A lone phenylalanine is the only aromatic residue at this site on a DUF3553 domain-containing protein from Chloroflexota. Around it lie strands and loops bearing small, aliphatic and charged residues. All structures and binding outcomes here are computed, and none comes from an experiment.

The target sequence: MEAAVTSRLPQPNSTAEPPRPAVRPSEPQFRTGQKVRHAKFGDGVVIESKLTGADEEVAVAFADYGIKKLAASMAKLEVLS

The starting nanobody: QVQLVESGGGLVQAGGSLRLSCAASGLAFSTYPAGWFRQAPGKEREFVAAISRSGTPNYADSVKGRFTISRDNSKNTQYLQMNSLKPEDTAVYYCAAFWFTTRKARSADIYWGQGTQVTVSS

Backbone model:
């Protein structure tokens, strides 16, 4: 985590906060085309990801399991790059 | 080696219909899932529809009930039938194939076509 750079109040809070590289809840952690691995389904490629309130629904194409829609918080998808 | 060639795009009035085609060479749609994505000006590319190897379709919520994905394995071609078109459907539409190597370590990739423009006027 890069915490060295000062946060200018682009973040909305009463106290300034400087952290930079952490993924924020307001954006998906997965994108179309990312290669991923799932312990049960093996390797796959992200088709679509969208925020669903506090979580993220990720559609993934797997070689042997078709297309699965997975909750990011439950699926334990590993990004393989 | 792999080529995906879209056709069928054009200009259509709102409420109209259009059918996109995507012919593949270098891979077989009978073996790999395939799909369609679109990108409107100033927006990120977004998922539209996909069809699994077994023929099971999946759709983005914004197109369910209006668009139908299908495949003809004898022609190695997938189709997107777009009905009840809206100005919001205006975008470049991309054919996609989700293919997987069977080499030492399995991996996955997306192959993209060049895109076909769809413009829906009010």

Numbering runs sequentially along each chain, without an antibody scheme. Each step mutates the reference, the best binder so far, which is kept unless a variant outperforms it. Initially, the binder's Phe98, Phe100 and Ile110 in CDR3 cover the target around Val45 and Ala61. Its framework Phe37 and Phe47 meet target Ile47, and its Asp61 pairs with target Lys50.

## Positions 52, 59, 107 and 110

Is predicted binding preserved, improved or reduced with glycine in place of Ser52, phenylalanine for Tyr59, glutamine for Ser107 and alanine for Ile110?

Reduced, and the binder cannot be placed reliably. Only Ile110 had substantial contacts, with target Gly33 and Val45. Shortening it may cost nonpolar cover, though its effect is not isolated.

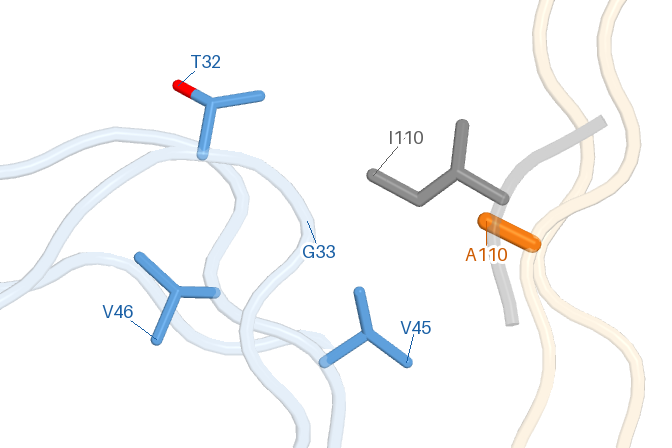
Alanine in place of Ile110 near target Gly33 and Val45, with the old side chain gray, the new one orange and target residues blue. Each close-up shows one of several predicted models, with close polar atoms joined by dashes; the description keeps to bonds found in a majority of the models.

## Positions 52, 100, 109 and 110

Briefly: lysine in place of Ser52, tyrosine for Phe100, threonine for both Asp109 and Ile110, and predicted binding?

They impair it, leaving the pose uncertain. Hydroxyl groups at 100 and 110 may suit the nonpolar surface around target Ala61 and Val45 poorly, but any of the mutations could contribute.

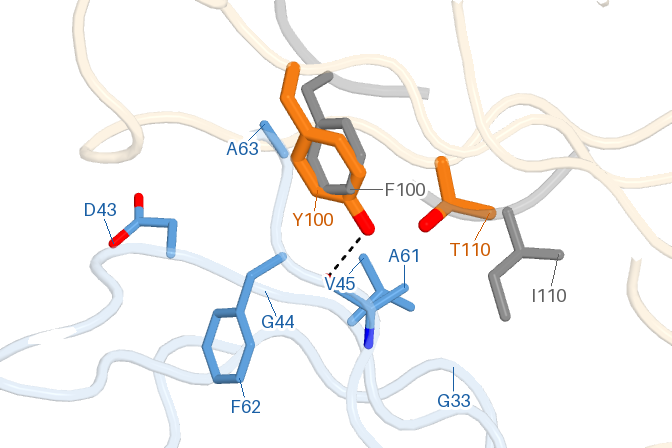
Tyrosine in place of Phe100 and threonine in place of Ile110, near target Val45, Ala61 and Phe62.

## Position 59

How would serine in place of Tyr59 change the binder's modelled engagement?

It leaves engagement about the same. This CDR2 tyrosine only grazed target Lys69, suggesting little to lose, although the variant's pose is unreliable.

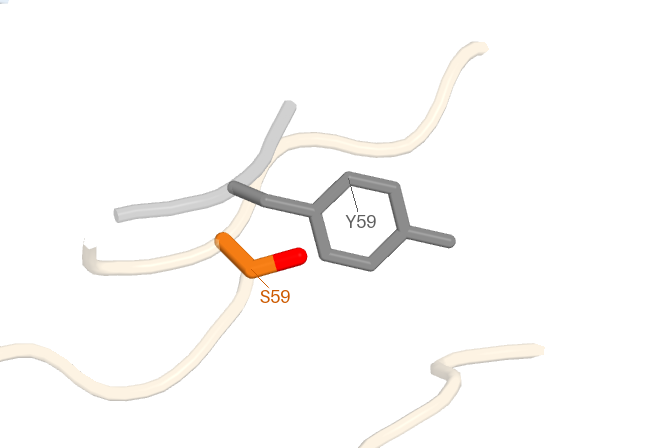
Serine in place of Tyr59, with no target residue close enough to draw.

## Position 100

Is predicted binding preserved, improved or reduced with leucine in place of Phe100?

Roughly preserved. Leucine keeps contact with target Gly44, Phe62 and Ala63 and trades Ala61 for Val45, so an aromatic ring seems dispensable in this design.

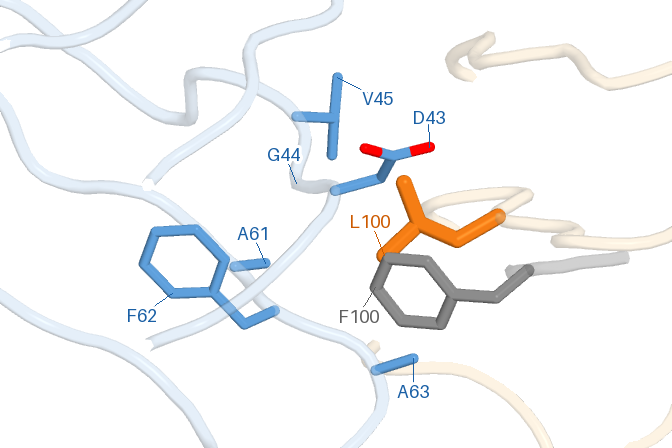
Leucine in place of Phe100, near target Gly44, Val45, Phe62 and Ala63.

## Positions 98, 103, 109 and 110

Briefly: isoleucine in place of Phe98, glycine for Arg103, glutamate for Asp109, arginine for Ile110, and predicted binding?

They impair it, and no dependable pose emerges. Phe98 covered target Val45, Ile47 and Ala61. Shrinking it while adding a charge beside Val45 plausibly disrupts this hydrophobic patch.

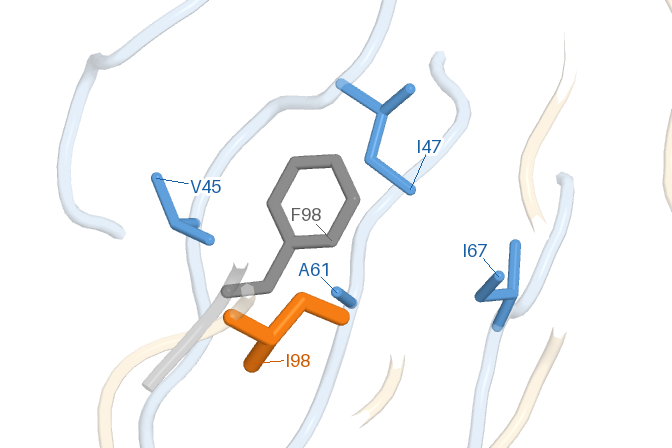
Isoleucine in place of Phe98, overlaid on the earlier pose, near target Val45, Ile47 and Ala61.

## Position 33

How would phenylalanine in place of Pro33 change modelled engagement?

It strengthens engagement greatly, and this variant becomes the reference. The CDR1 proline made no lasting contact, whereas the ring reaches target Ala61, Gly66 and Ile67, while binder Phe98 gives up Ala61. The small alanine and glycine probably let a flat ring lie close and bury nonpolar surface.

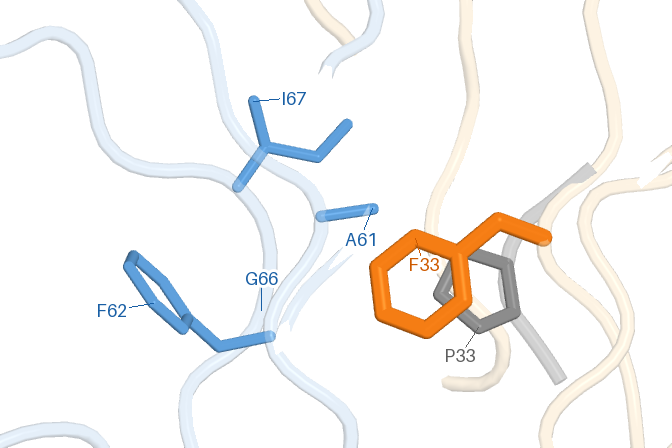
Phenylalanine in place of Pro33, near target Ala61, Gly66 and Ile67.

## Positions 33, 52, 100 and 110

Is predicted binding preserved, improved or reduced with alanine in place of Phe33, tyrosine for Ser52, isoleucine for Phe100 and leucine for Ile110?

Greatly reduced, with no trustworthy pose. Both rings that covered target Ala61 are gone, a likely cause, though the mutations cannot be weighed separately.

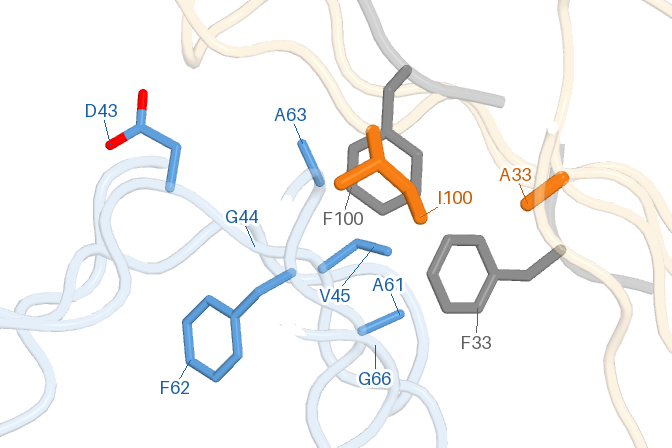
Isoleucine in place of Phe100 and alanine in place of Phe33, near target Ala61, Ala63 and Gly66.

## Position 58

Briefly: tyrosine in place of Asn58 and predicted binding?

Little effect, so it is not kept. The CDR2 asparagine met only target Ile67. Tyrosine also lies against Glu48, Ala59 and Lys69 and hydrogen-bonds to Glu48. These added contacts do not explain the flat result.

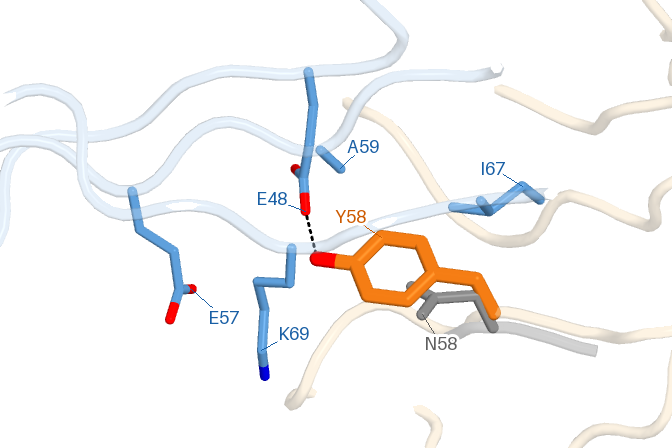
Tyrosine in place of Asn58, near target Glu48, Ala59, Ile67 and Lys69.

## Position 100 again

How would isoleucine in place of Phe100 change modelled engagement?

It weakens engagement. Contact with target Ala61 and Ala63 survives, but Val45 is lost. Isoleucine branches nearer the backbone than leucine and may fit less well, although leucine was tried before Phe33 arrived.

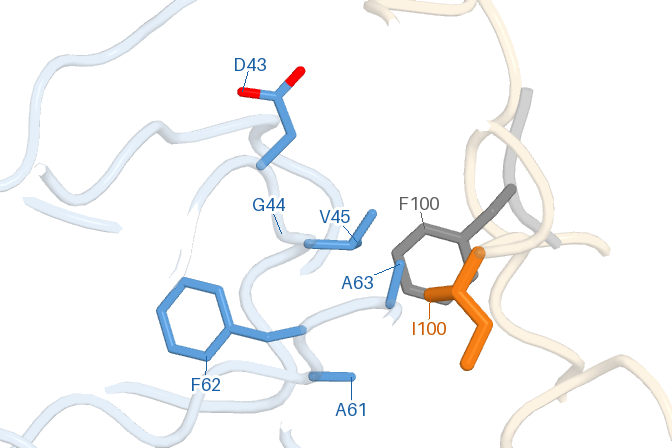
Isoleucine in place of Phe100, near target Val45, Ala61 and Ala63.

## Positions 53, 58, 100 and 101

Is predicted binding preserved, improved or reduced with lysine in place of Arg53, threonine for Asn58, histidine for Phe100 and leucine for Thr101?

Reduced, and the pose moves. Lysine loses arginine's hydrogen bond to the backbone of target Ala63, which Leu101 only brushes. The more polar histidine makes no stable contact, and binder Ile110 leaves target Val45. Any of these losses could matter.

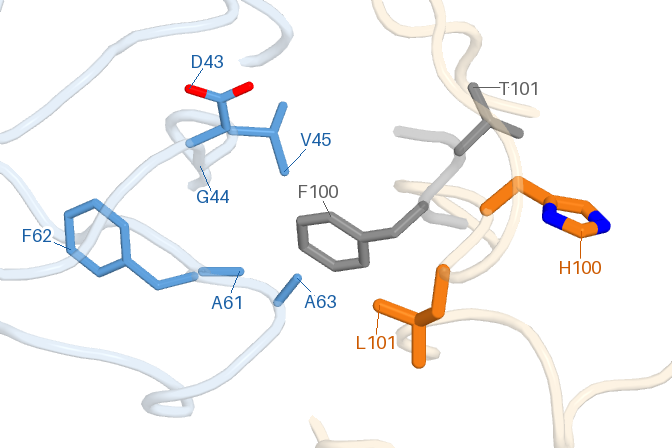
Histidine in place of Phe100 and leucine in place of Thr101, near target Val45, Ala61 and Ala63.

## Position 105

Briefly: glycine in place of Ala105 and predicted binding?

Essentially no effect. Neither residue at this CDR3 position holds onto the target. Elsewhere, binder Arg53 settles against target Ala63 while binder Ile110 loses target Val45.

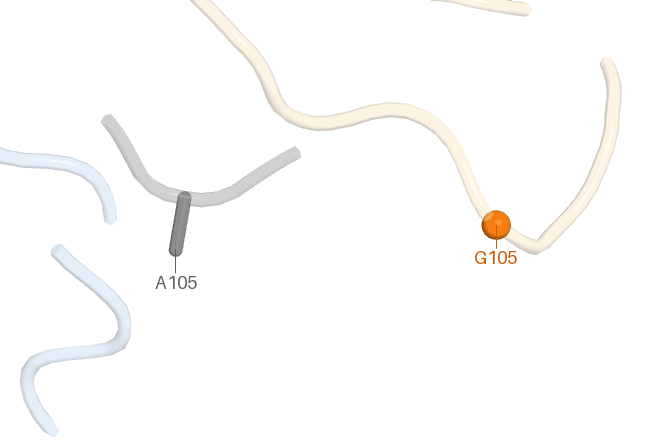
Glycine in place of Ala105, with the old binder overlaid on the new pose and no target residue close enough to draw.

## Positions 33, 98, 100 and 109

How would tyrosine in place of each of Phe33, Phe100 and Asp109, with asparagine for Phe98, change modelled engagement?

It weakens engagement sharply, and the binder's placement becomes doubtful. The phenylalanines covering target Val45, Ile47, Ala61 and Ile67 all give way to more polar residues, whose groups are probably costly to bury there.

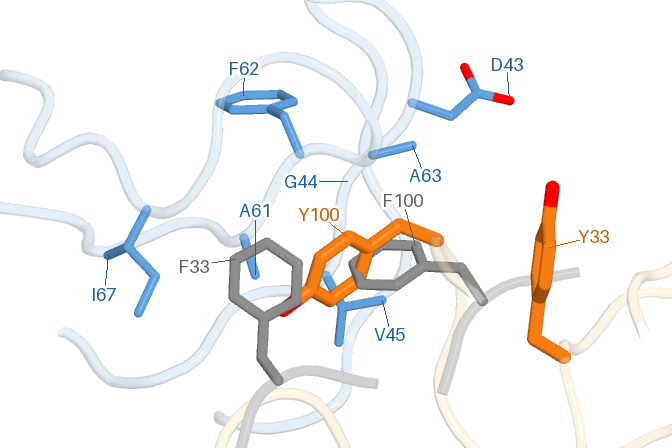
Tyrosine in place of Phe100 and Phe33, near target Val45, Ala61 and Ile67.

## Positions 50, 52, 58 and 108

Is predicted binding preserved, improved or reduced with isoleucine in place of Ala50, asparagine for Ser52, tyrosine for Asn58 and proline for Ala108?

Improved, and all four carry forward. In CDR2, Ile50 rests against target Ile47 and Ile67, which alanine only skimmed, Tyr58 bonds to target Glu48, and Asn52 stays marginal. In CDR3, Pro108 makes new contact with target Gly44 and Val45.

The pose shifts, bringing binder Phe33 onto target Phe62 and drawing binder Phe100 off target Val45, among other exchanges. Tyr58 alone changed little, so the added nonpolar contacts may matter more, but the credit cannot be divided.

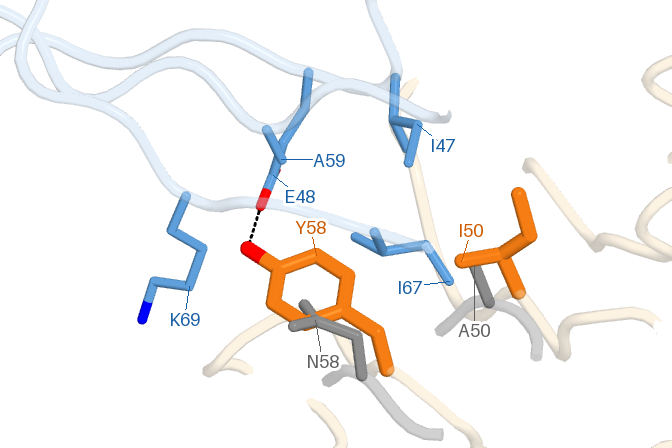
Tyrosine in place of Asn58 and isoleucine in place of Ala50, near target Ile47, Glu48 and Ile67.

## Positions 52, 53, 56 and 106

Briefly: tyrosine in place of Asn52, proline for Arg53, aspartate for Thr56, glutamate for Arg106, and predicted binding?

They impair it severely. Tyr52 gains hydrogen bonds to the backbone of target Phe62 and Gly66, but the pose changes and binder Phe33 loses both residues, along with Ile67. Arg53's bond to target Ala63 and salt bridge to Asp64 also vanish, and the new acidic residues find no partner. The losses apparently outweigh the gains.

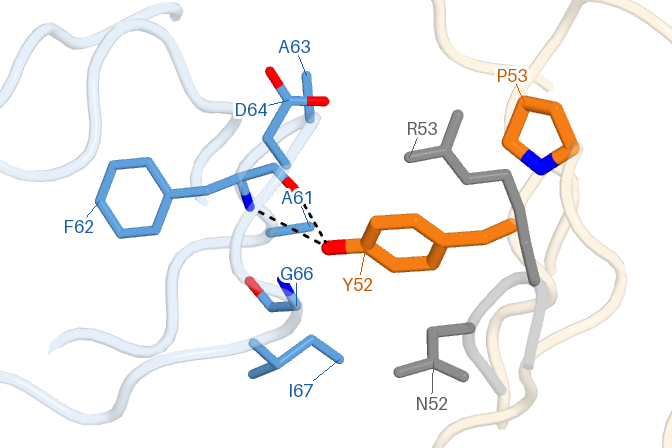
Tyrosine in place of Asn52 and proline in place of Arg53, near target Phe62, Ala63, Asp64 and Gly66.

## Position 107

How would leucine in place of Ser107 change modelled engagement?

It strengthens engagement, giving a new reference. This CDR3 position keeps target Lys35 and now reaches Leu80, probably extending the hydrophobic contact along the lysine's carbon chain. Binder Pro108 also gains target Asp43, and binder Ile110 gains target Gly33.

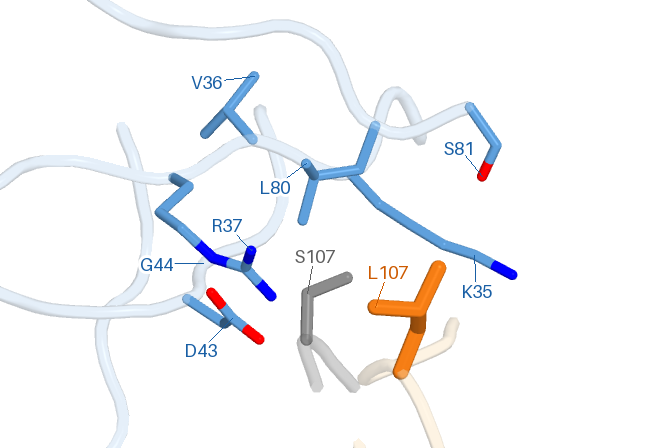
Leucine in place of Ser107, near target Lys35 and Leu80.

## Position 108

Is predicted binding preserved, improved or reduced with lysine in place of Pro108?

Greatly reduced. Proline sat against target Asp43, Gly44 and Val45, whereas lysine merely grazes Lys35. Binder Leu107 loses target Leu80, Phe100 loses target Ala61, and Asp109 loses its salt bridge to target Lys35. Binder Arg106 also approaches target Arg37. A looser loop and repulsion between positive charges are both plausible causes.

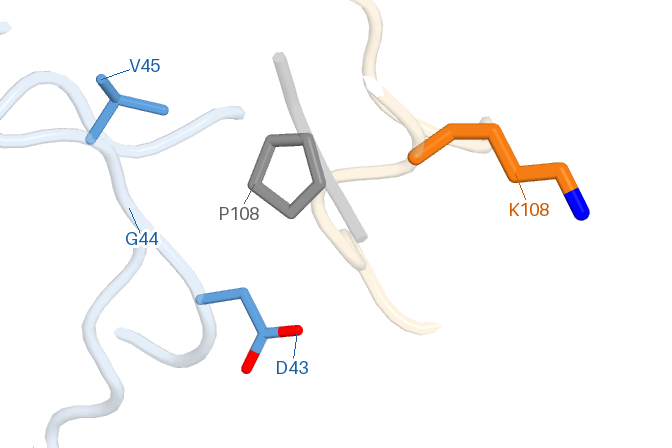
Lysine in place of Pro108, near target Asp43, Gly44 and Val45.

## Position 105 again

Briefly: arginine in place of Ala105 and predicted binding?

No real effect. Like alanine and glycine, arginine finds no lasting partner on the target, so this position appears tolerant.

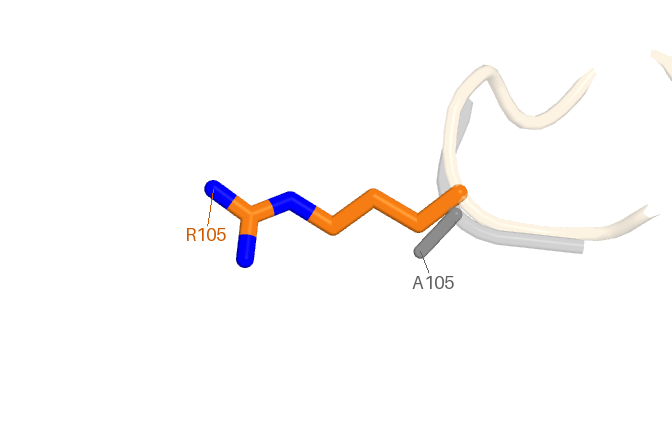
Arginine in place of Ala105, with no target residue close enough to draw.

## What the predictions favor

The best design overall carries Phe33, Ile50, Asn52, Tyr58, Leu107 and Pro108. It is predicted to bind far better than the start, with a confidently modelled interface.

Its sequence: QVQLVESGGGLVQAGGSLRLSCAASGLAFSTYFAGWFRQAPGKEREFVAIINRSGTPYYADSVKGRFTISRDNSKNTQYLQMNSLKPEDTAVYYCAAFWFTTRKARLPDIYWGQGTQVTVSS

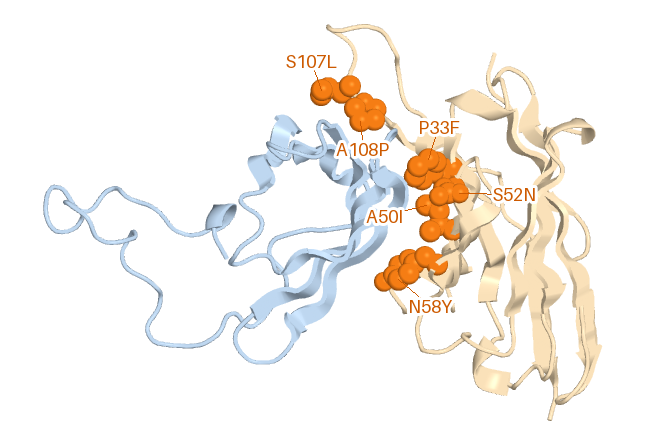
The final complex, with the target pale blue, the binder pale orange and side chains that differ from the start as orange spheres.

The predictions favor nonpolar cover across the target's strands. Binder position 33 wants a flat hydrophobic ring over target Ala61, Gly66 and Ile67, and 107 suits a leucine reaching target Leu80. Position 108 suits a compact proline against target Gly44 and Val45, and 100 suits phenylalanine, or possibly leucine. Binder Ile50, Phe98, Ile110 and framework Phe47 complete the cover of target Val45, Ile47 and Ile67, though none is tested alone.

Polar partners line the rim, with binder Arg53 meeting target Asp64, Tyr58 meeting Glu48, Asp61 meeting Lys50 and Asp109 meeting Lys35. The predictions argue against lysine at 108, isoleucine at 100, combinations that make the hydrophobic center smaller or more polar, and extra hydrogen bonds gained at the expense of Phe33's contacts.